# Designing a minibinder against a Bacillota esterase, one mutation at a time

The target is an esterase, an enzyme that cuts ester bonds, from Bacillota; the sequence may be one domain of it. The binder is an 83-residue helical minibinder. The structures and binding effects described here are all computed, and none has been measured.

Target: MNSTRRKNTIIIGNRPCTVYFDPAPKYLLIQPTGEHEREHLDKEVEYIKSLTNTPSIFAAFEVDNWNKELSPWNAPPVFGKEPFGSYAGETLAYLEDTLIPEIIKRYSLKENIPVILGGYSLAGLFALWSAYTSDRFTAVAGVSPSVWFPRWLDFIAEHSPAAKNIYLSLGRKEEKNRNQTMAAVGDNIRRQYEMLKAMNLSATLEWNEGNHFTEPEIRTAKGFSWCINELTKENDT

Starting design: SEEEDEKELEDLKEELGSGDSIEIHLKNFGLTNKQIVKLLKDVTEYEMMYLLDQVKKAAENGFDNVDEDGRKFVKELIDKYLN

Computed backbone of the complex, before any changes:
Amino acid sequence: MNSTRRKNTIIIGNRPCTVYFDPAPKYLLIQPTGEHEREHLDKEVEYIKSLTNTPSIFAAFEVDNWNKELSPWNAPPVFGKEPFGSYAGETLAYLEDTLIPEIIKRYSLKENIPVILGGYSLAGLFALWSAYTSDRFTAVAGVSPSVWFPRWLDFIAEHSPAAKNIYLSLGRKEEKNRNQTMAAVGDNIRRQYEMLKAMNLSATLEWNEGNHFTEPEIRTAKGFSWCINELTKENDT
Amino acid sequence: SEEEDEKELEDLKEELGSGDSIEIHLKNFGLTNKQIVKLLKDVTEYEMMYLLDQVKKAAENGFDNVDEDGRKFVKELIDKYLN
């Protein structure tokens, strides 16, 4: 799908959103993005369609303050100088109370359409946190997720996800970071994966070539596509 | 020192996997090694991802052919972190 991609840029709840839609979509895919990611969304959606035949609707919503809006609790800076806020709950409420209902209404979707939440890096952490906090998402893709986040292992040890399909991936070089906190990402994602495999749900851990900055659009598309394919297998039974 | 800034810049380039492209790109905006090091250490992860994407485009299209969005972004980073 090239220049015939069905795409809208709209405002939902004071947030810019870019929506790609197929006819008769089976799943609603949601991703937090920043302003500058708009030019990469076409490539990401194109890769999703190359990896699965299932029609879907994809909604990217813009986040204004990345570290505040995607973090589940306050933490000191780890990458750069900007600390993390605790506004993930408000962002999740925006998804549940505003974005999802409005997309359903605007595109005449079934109210019970399965929703897949995915994201890269801190947005991947947000997707995973949402799976442990809400039952709204049937599947989530945590792509190169910031699972080095302070107290993350304690959180996942004390909670169980409601989502039944959880995709994890990480770049092979990401754990070779000079930042000692971020270097724990490899051990932490392996620990989370082991915990998920002990539960009655579908989970995977995929390793990608490169560091944290390598091909995030392709990696995120692989995560969404895995989720679509898992849900499609379940629906065919 | 200038020598310390040069060493740290080389370490950052290796960690980012950018080769010389990020240094060339930012120096075309008149930044010193000290300013580049400060900027690369202070930007958010999101800002770094977009910067590296713009650096890749510049390396492919020519560092003198940066589009208006790429130039605006670097100026925004300078204003946020260096002014």
């Amino acid at each position: 799908m090239n220049s015939t991609r069905r795409k809208n840029t709209i405002i939902i709840g004071n947030r810019p959103c870019t929506v790609y839609f197929d006819p008769a979509p089976k799943y609603l895919l949601i991703q937090p993005t920043g302003e500058h990611e708009r030019e990469h969304l076409d490539k990401e959606v194109e890769y999703i369609k190359s990896l699965t035949n299932t029609p879907s609707i994809f909604a990217a919503f813009e986040v204004d303050n990345w570290n505040k809006e995607l973090s589940p609790w306050n933490a000191p800076p780890v990458f750069g100088k900007e600390p993390f806020g605790s506004y993930a709950g408000e962002t999740l409420a925006y998804l549940e109370d505003t974005l999802i209902p409005e997309i359903i209404k605007r595109y005449s979707l079934k109210e019970n359409i399965p929703v897949i939440l995915g994201g890269y890096s801190l947005a991947g952490l947000f997707a995973l946190w949402s799976a442990y906090t809400s039952d709204r998402f049937t599947a989530v893709a945590g792509v190169s997720p910031s699972v080095w986040f302070p107290r993350w292992l304690d959180f996942i040890a004390e909670h169980s996800p409601a989502a039944k399909n959880i995709y994890l991936s990480l770049g092979r070089k990401e754990e070779k970071n000079r930042n000692q906190t971020m270097a724990a990402v490899g051990d932490n994602i392996r620990r989370q994966y082991e915990m998920l495999k002990a539960m009655n749900l579908s989970a995977t851990l995929e390793w990608n070539e490169g560091n944290h900055f390598t091909e995030p659009e392709i990696r995120t598309a692989k995560g969404f596509s895995w989720c679509i394919n898992e849900l499609t297998k379940e629906n065919d039974t | 020192s200038e020598e310390e800034d040069e060493k740290e810049l080389e370490d950052l380039k290796e960690e980012l996997g950018s080769g010389d492209s990020i240094e060339i790109h930012l120096k075309n905006f008149g930044l010193t090694n000290k300013q580049i090091v400060k900027l690369l250490k202070d930007v958010t992860e999101y800002e770094m991802m977009y910067l590296l994407d713009q650096v890749k485009k510049a390396a492919e299209n020519g560092f003198d052919n940066v589009d208006e969005d790429g130039r605006k972004f670097v100026k925004e980073l300078i204003d946020k972190y260096l002014n």

The site on the target is mixed. One part is acidic, with Glu35, Glu37 and Glu39 around His36 and His40, and Trp66 nearby. Another is a pocket-like patch containing Phe79, Ser121, His212 and Phe213, with Met182 close by. Arg178 supplies positive charge at one edge, and Lys81 and Glu82 sit in a loop.

In the starting model, the binder's helix 1 places Glu8, Asp11 and Glu15 near the target's Arg178. Helix 4 does most of the remaining work: Glu45 reaches Ser121 and His212, Tyr46 and Tyr50 lie by His36, and Met48, Met49 and Leu52 cover Phe213. Each trial below is compared with the working design, meaning the best one so far.

## 1. Lys41Phe, Lys57Tyr and Phe73Tyr

Lys41, on helix 3, only grazes the target's Gly80. Lys57, on helix 4, forms a salt bridge with the target's Glu39, and Phe73, on helix 5, rests against His36. With all three mutations, computed binding goes down, and the working design stays as it was. Phe41 gains a backbone hydrogen bond with Gly80 and Tyr73 still covers His36, but Tyr57 holds no steady contact. The lost Lys57 charge pair is a plausible cause, though the trial cannot separate the three changes.

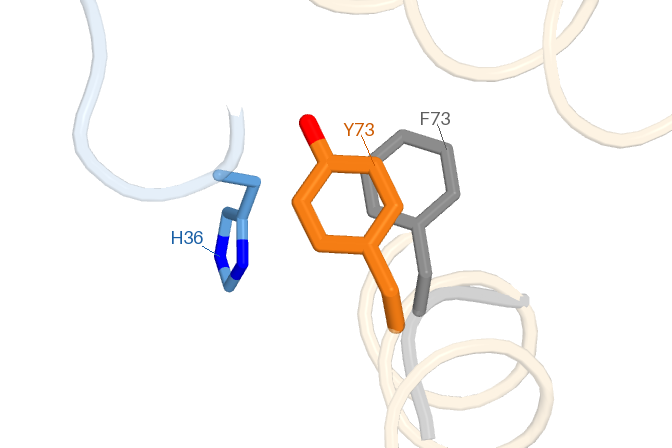
Close-up of Phe73Tyr beside the target's His36, with the old side chain in gray, the new one in orange and the target in blue. Dashes in these pictures mark polar contacts in a single prediction; the text counts only contacts that most of the models share.

## 2. Glu45Pro

Glu45 sits on helix 4, lying against the target's Phe79 and His212 and hydrogen-bonding to Ser121 and His212. Replacing it with proline brings a large predicted loss, so the mutation is dropped. Pro45 touches only Phe79, and the neighboring Met48 loses its own contact there. Proline's side chain cannot hydrogen-bond, and proline tends to disturb a helix, so both effects may contribute.

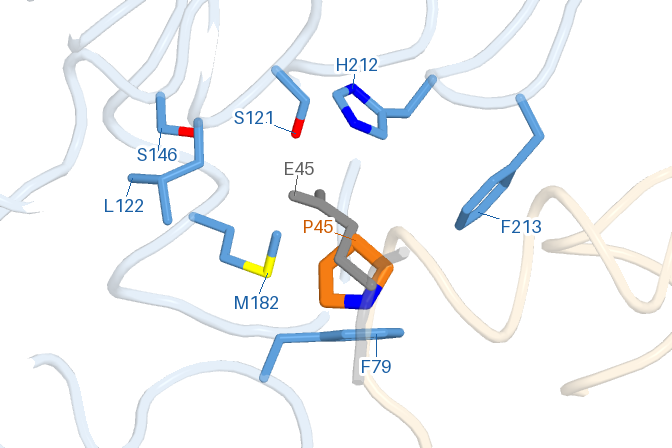
Close-up of Glu45Pro with the target's Phe79, Ser121, Met182, His212 and Phe213.

## 3. Gly17Leu, Tyr50Arg and Lys80Arg

Gly17, in the loop after helix 1, is just within reach of the target's Asn211. Tyr50, on helix 4, lies against His36, and Lys80, on helix 5, brushes Glu82. The combined trial is predicted to bind far worse, and the working design is kept. The model no longer settles on a trustworthy arrangement, so the new contacts cannot be read and no single mutation can be blamed.

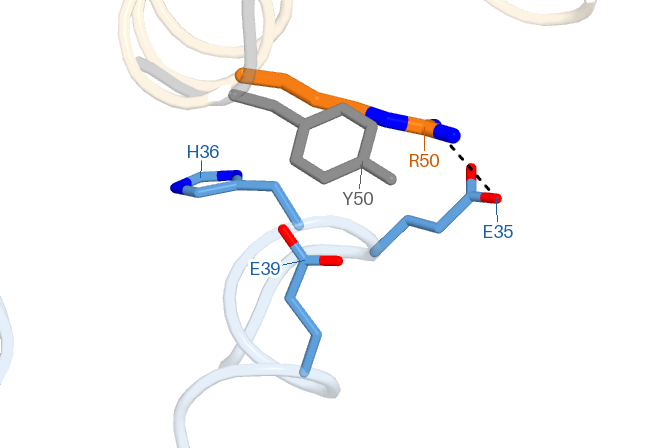
Close-up of Tyr50Arg with the target's Glu35, His36 and Glu39.

## 4. Glu45His, Tyr50Ser and Lys80His

This trial changes Glu45, with its hydrogen bonds to the target's Ser121 and His212, along with Tyr50 at His36 and Lys80 near Glu82. Computed binding drops sharply, and none of the three is carried forward. Again the predicted placement is too uncertain to interpret. Serine is much smaller than tyrosine and would probably cover less of His36, but the trial doesn't isolate that effect.

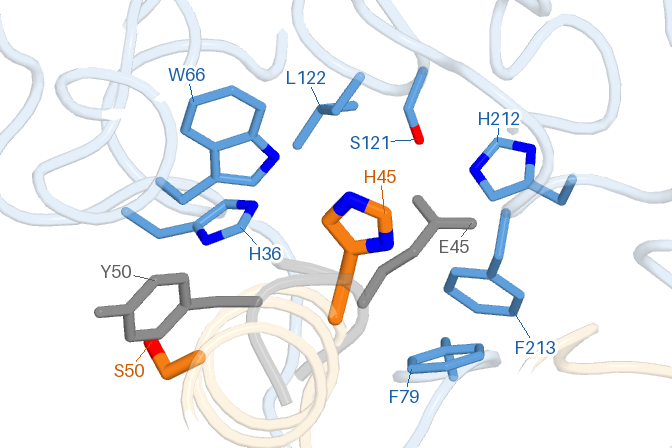
Close-up of Glu45His and Tyr50Ser with the target's His36, Trp66, Phe79, Ser121, His212 and Phe213.

## 5. Glu45Gln

Here Glu45 changes alone, to a side chain of similar length and shape but without the negative charge. The result is a predicted gain, and Gln45 enters the working design. It keeps Phe79 and the hydrogen bond to Ser121, and it exchanges His212 for Met182. Binder Tyr46 also loses a hydrogen bond to the backbone of the target's Gly34. The contacts shift rather than grow, so they don't explain the improvement.

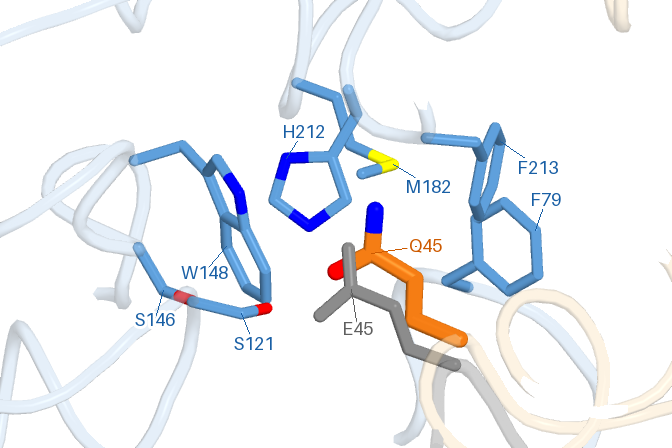
Close-up of Glu45Gln with the target's Phe79, Ser121, Met182, His212 and Phe213.

## 6. Asp42Gln, Gln45Thr and Tyr50Gln

Asp42, on helix 3, lies against the target's Lys81 and shares a backbone hydrogen bond with it. Gln45 holds Phe79, Met182 and Ser121, while Tyr50 covers His36. Together the three mutations cause a large predicted loss, and the working design is unchanged. Gln42 moves to Gly80, Thr45 makes only glancing contacts, and Gln50 has no steady partner. Tyr46 also comes away from His36. Threonine's shorter side chain may not reach as far into the patch, but the blame is shared among three changes.

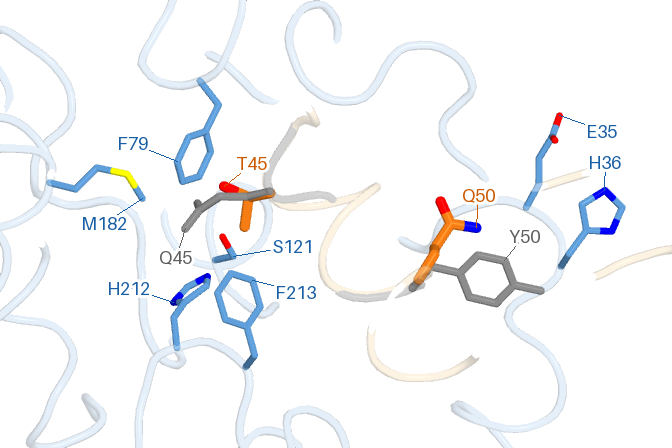
Close-up of Gln45Thr and Tyr50Gln with the target's His36, Phe79, Ser121, Met182 and His212.

## 7. Glu15Leu

Glu15, on helix 1, forms a salt bridge with the target's Arg178 and lies along it, while its backbone hydrogen-bonds to Asn211. Changing it to leucine makes predicted binding much weaker, and Glu15 stays. Leu15 merely grazes Asn211, and Glu8 loses its salt bridge with Arg178 as well. Leucine has no charge to offer an arginine, which likely accounts for much of the loss.

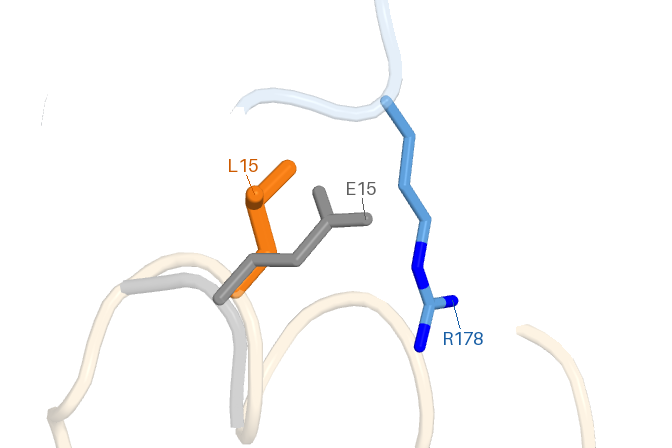
Close-up of Glu15Leu with the target's Arg178.

## 8. Met49Glu

Met49, on helix 4, is buried against the target's Tyr120, Phe213 and Pro216. With glutamate there, computed binding falls a long way, and the mutation is rejected. Glu49 still touches Phe213 but loses Tyr120 and Pro216, and it sits near the target's Glu37, which has the same charge. A charged side chain probably suits this greasy, partly acidic surroundings poorly.

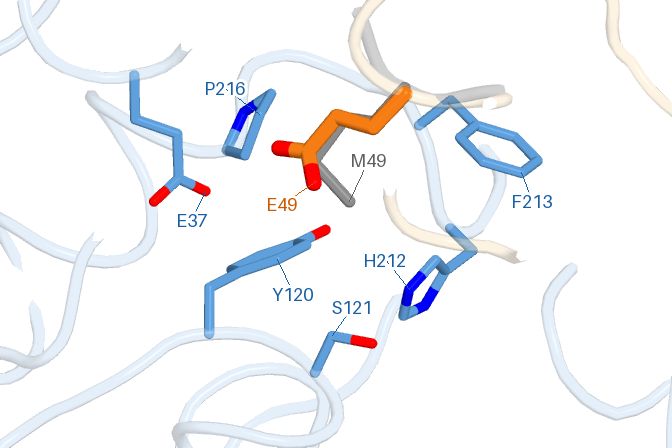
Close-up of Met49Glu with the target's Glu37, Tyr120, Phe213 and Pro216.

## 9. Glu8Asp, Glu15Asp and Gln45His

Glu8 and Glu15 both form salt bridges with the target's Arg178, and Gln45 touches Phe79, Met182 and Ser121. The three mutations together give a large predicted loss, so the working design stands. Asp15 keeps every contact Glu15 had, and His45 hydrogen-bonds to both Ser121 and His212. Asp8, however, loses Arg178, perhaps because its side chain is shorter. Lys80 also gives up a salt bridge with Glu82. The contacts only partly explain so large a drop.

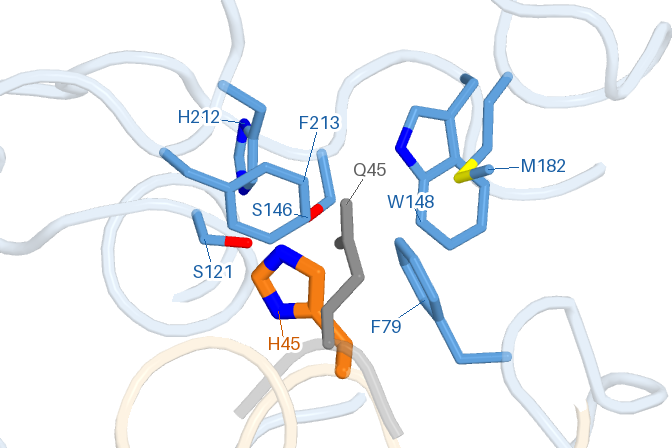
Close-up of Gln45His with the target's Phe79, Ser121, Met182, His212 and Phe213.

## 10. Gln45Val

Gln45 now changes alone, to a compact, greasy residue. Computed binding goes down, and Gln45 is retained. Val45 keeps Phe79 but loses Met182 and the hydrogen bond to Ser121. Valine's side chain cannot hydrogen-bond, which fits the loss.

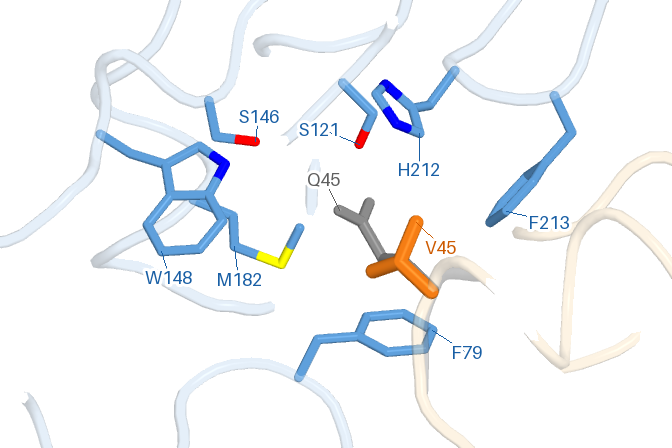
Close-up of Gln45Val with the target's Phe79, Ser121, Met182 and His212.

## 11. Gln45Tyr

The same position, with the same contacts to Phe79, Met182 and Ser121, now receives a large aromatic side chain. This too is a predicted loss, and the mutation goes no further. Tyr45 lies against Phe79, Ser121 and His212 and hydrogen-bonds to His212. Elsewhere, Met49 leaves Tyr120, Lys80 loses its salt bridge with Glu82, and Asp42 loses its backbone bond with Lys81. The added bulk may disturb the neighboring contacts.

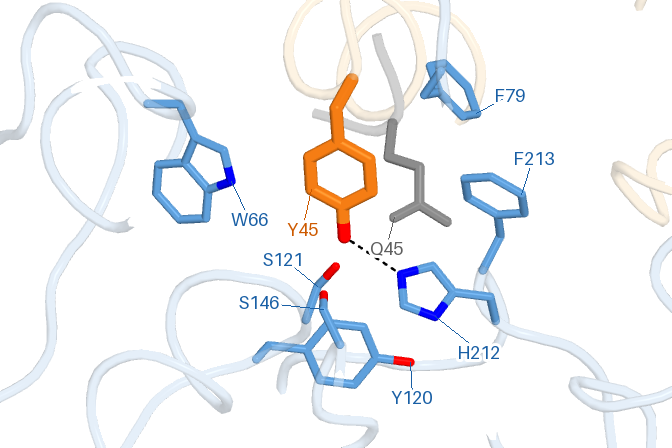
Close-up of Gln45Tyr with the target's Phe79, Tyr120, Ser121, His212 and Phe213.

## 12. Gln45Asn

Asparagine carries the same amide as Gln45 on a side chain one carbon shorter. Predicted binding falls steeply, and the working design keeps Gln45. Asn45 touches only Phe79; the contacts with Met182 and Ser121 are gone, while Asp11 gains contact with Arg178. The shorter reach is a likely reason.

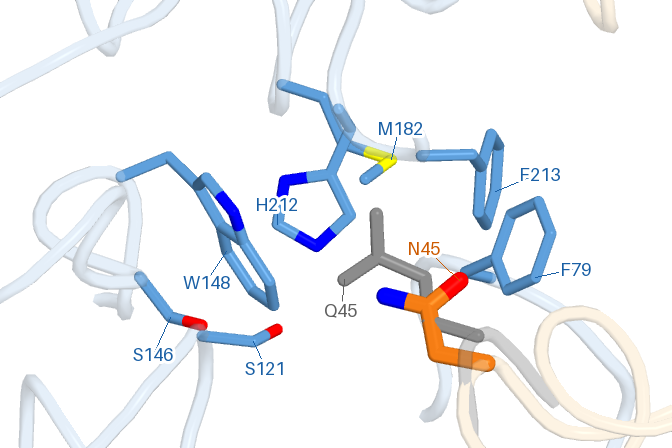
Close-up of Gln45Asn with the target's Phe79, Ser121, Met182 and His212.

## 13. Glu8Gly

Glu8, near the start of helix 1, has one role in the model: a salt bridge with the target's Arg178. Its replacement by glycine is predicted to weaken binding, and Glu8 stays. Gly8 has no side chain and makes no steady contact, so the missing charge pair is the simplest explanation.

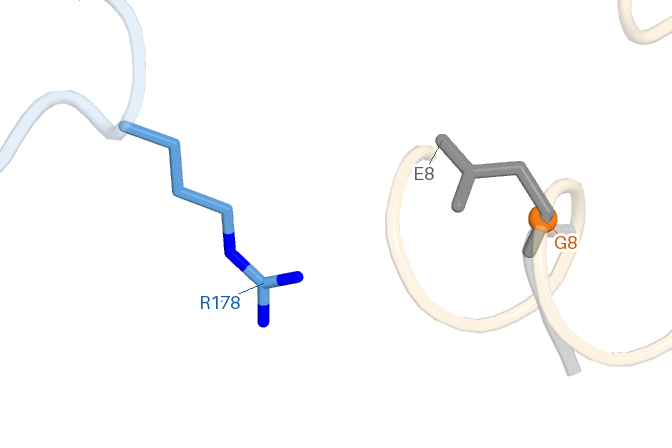
Close-up of Glu8Gly with the target's Arg178.

## 14. Tyr46His

Tyr46, on helix 4, lies over the target's Gly34, His36, Glu37 and Trp66 and hydrogen-bonds to the backbone of Glu35 and His36. Histidine in its place raises computed binding, and His46 joins the working design. Yet it touches only Trp66, and Asp11 and Glu15 both loosen their hold on Arg178. Histidine is still aromatic, which suits Trp66, but the contacts as listed don't explain a gain.

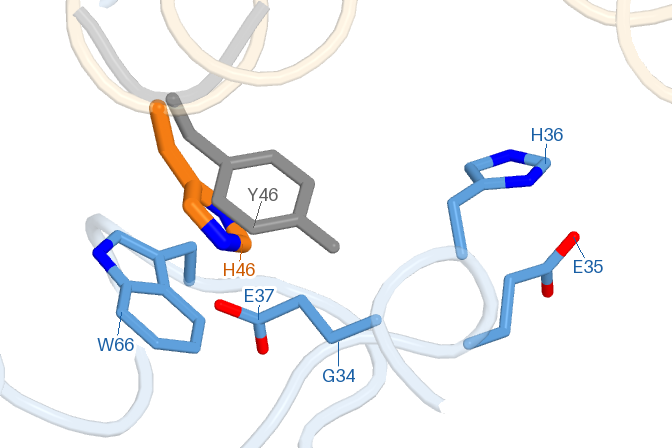
Close-up of Tyr46His with the target's Gly34, Glu35, His36, Glu37 and Trp66.

## 15. Glu47Gln

Glu47, on helix 4, sits near the target's Glu82, a pairing of like charges. Neutralizing it leaves predicted binding about the same, and the mutation is not adopted. Gln47 makes no steady contact. The nearby like charge therefore seems to cost little here.

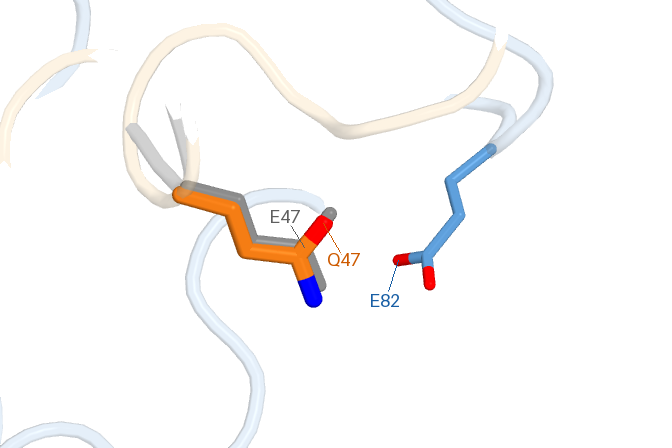
Close-up of Glu47Gln with the target's Glu82.

## 16. Asp42Ser, Gln45Glu and Tyr50His

Asp42 lies against the target's Lys81 and shares a backbone hydrogen bond with it. Gln45 touches Phe79, His212 and Phe213 and hydrogen-bonds to Ser121 and His212. Tyr50 reaches Gly34, His36 and Glu37. The trio yields a predicted gain and becomes the working design. Ser42 keeps the backbone bond, Glu45 keeps all of Gln45's contacts, and His50 both touches and hydrogen-bonds to His36. Asp11 regains its salt bridge with Arg178. That last change may help, but the credit cannot be divided.

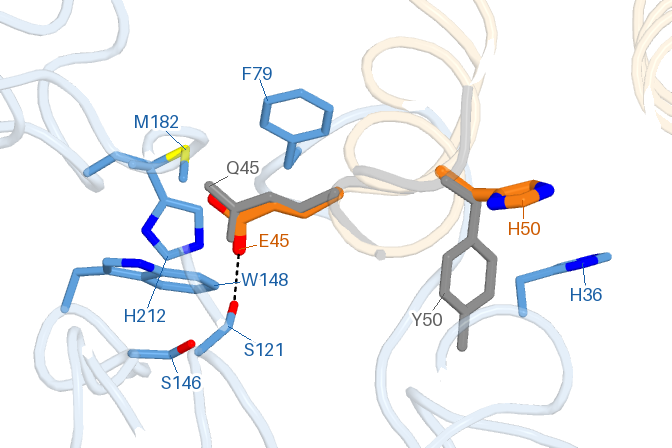
Close-up of Gln45Glu and Tyr50His with the target's His36, Phe79, Ser121, Met182 and His212.

## The final design

The last working design is the overall best. It differs from the start by Asp42Ser, Tyr46His and Tyr50His, with position 45 back to glutamate. Its predicted binding is far better than the start's, and the model is confident of the interface.

Final design: SEEEDEKELEDLKEELGSGDSIEIHLKNFGLTNKQIVKLLKSVTEHEMMHLLDQVKKAAENGFDNVDEDGRKFVKELIDKYLN

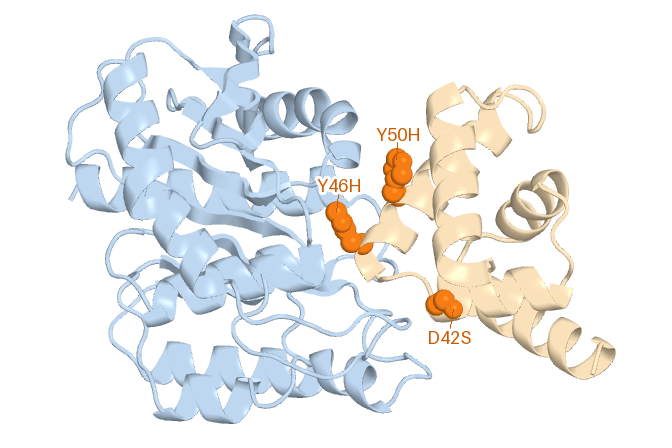
The whole final complex, with the target in pale blue, the binder in pale orange and the side chains that differ from the start as orange spheres.

## What this target wants from a binder

The predictions favor acidic residues on helix 1 facing the target's Arg178. Glu8 and Glu15 each prove costly to replace with an uncharged residue, while shortening them to aspartate was tried only alongside another change.

Position 45 calls for a side chain that is both long and polar, reaching Ser121 beside Phe79. Glutamine and glutamate both serve, and which is better seems to depend on the surroundings. Asparagine, valine, tyrosine and proline all lose when tried alone; threonine and histidine appear only in losing combinations.

Position 49 should stay greasy against Tyr120, Phe213 and Pro216, since glutamate there is predicted to be very costly. Near His36 and Trp66, histidine is favored at position 46. At position 50 it appears in a winning combination, whereas arginine, serine and glutamine appear only in losing ones. Serine at position 42 is tolerated in that same winning set, and position 47 looks free to vary. Keeping Lys57 opposite Glu39 is sensible, though its loss was never tested alone.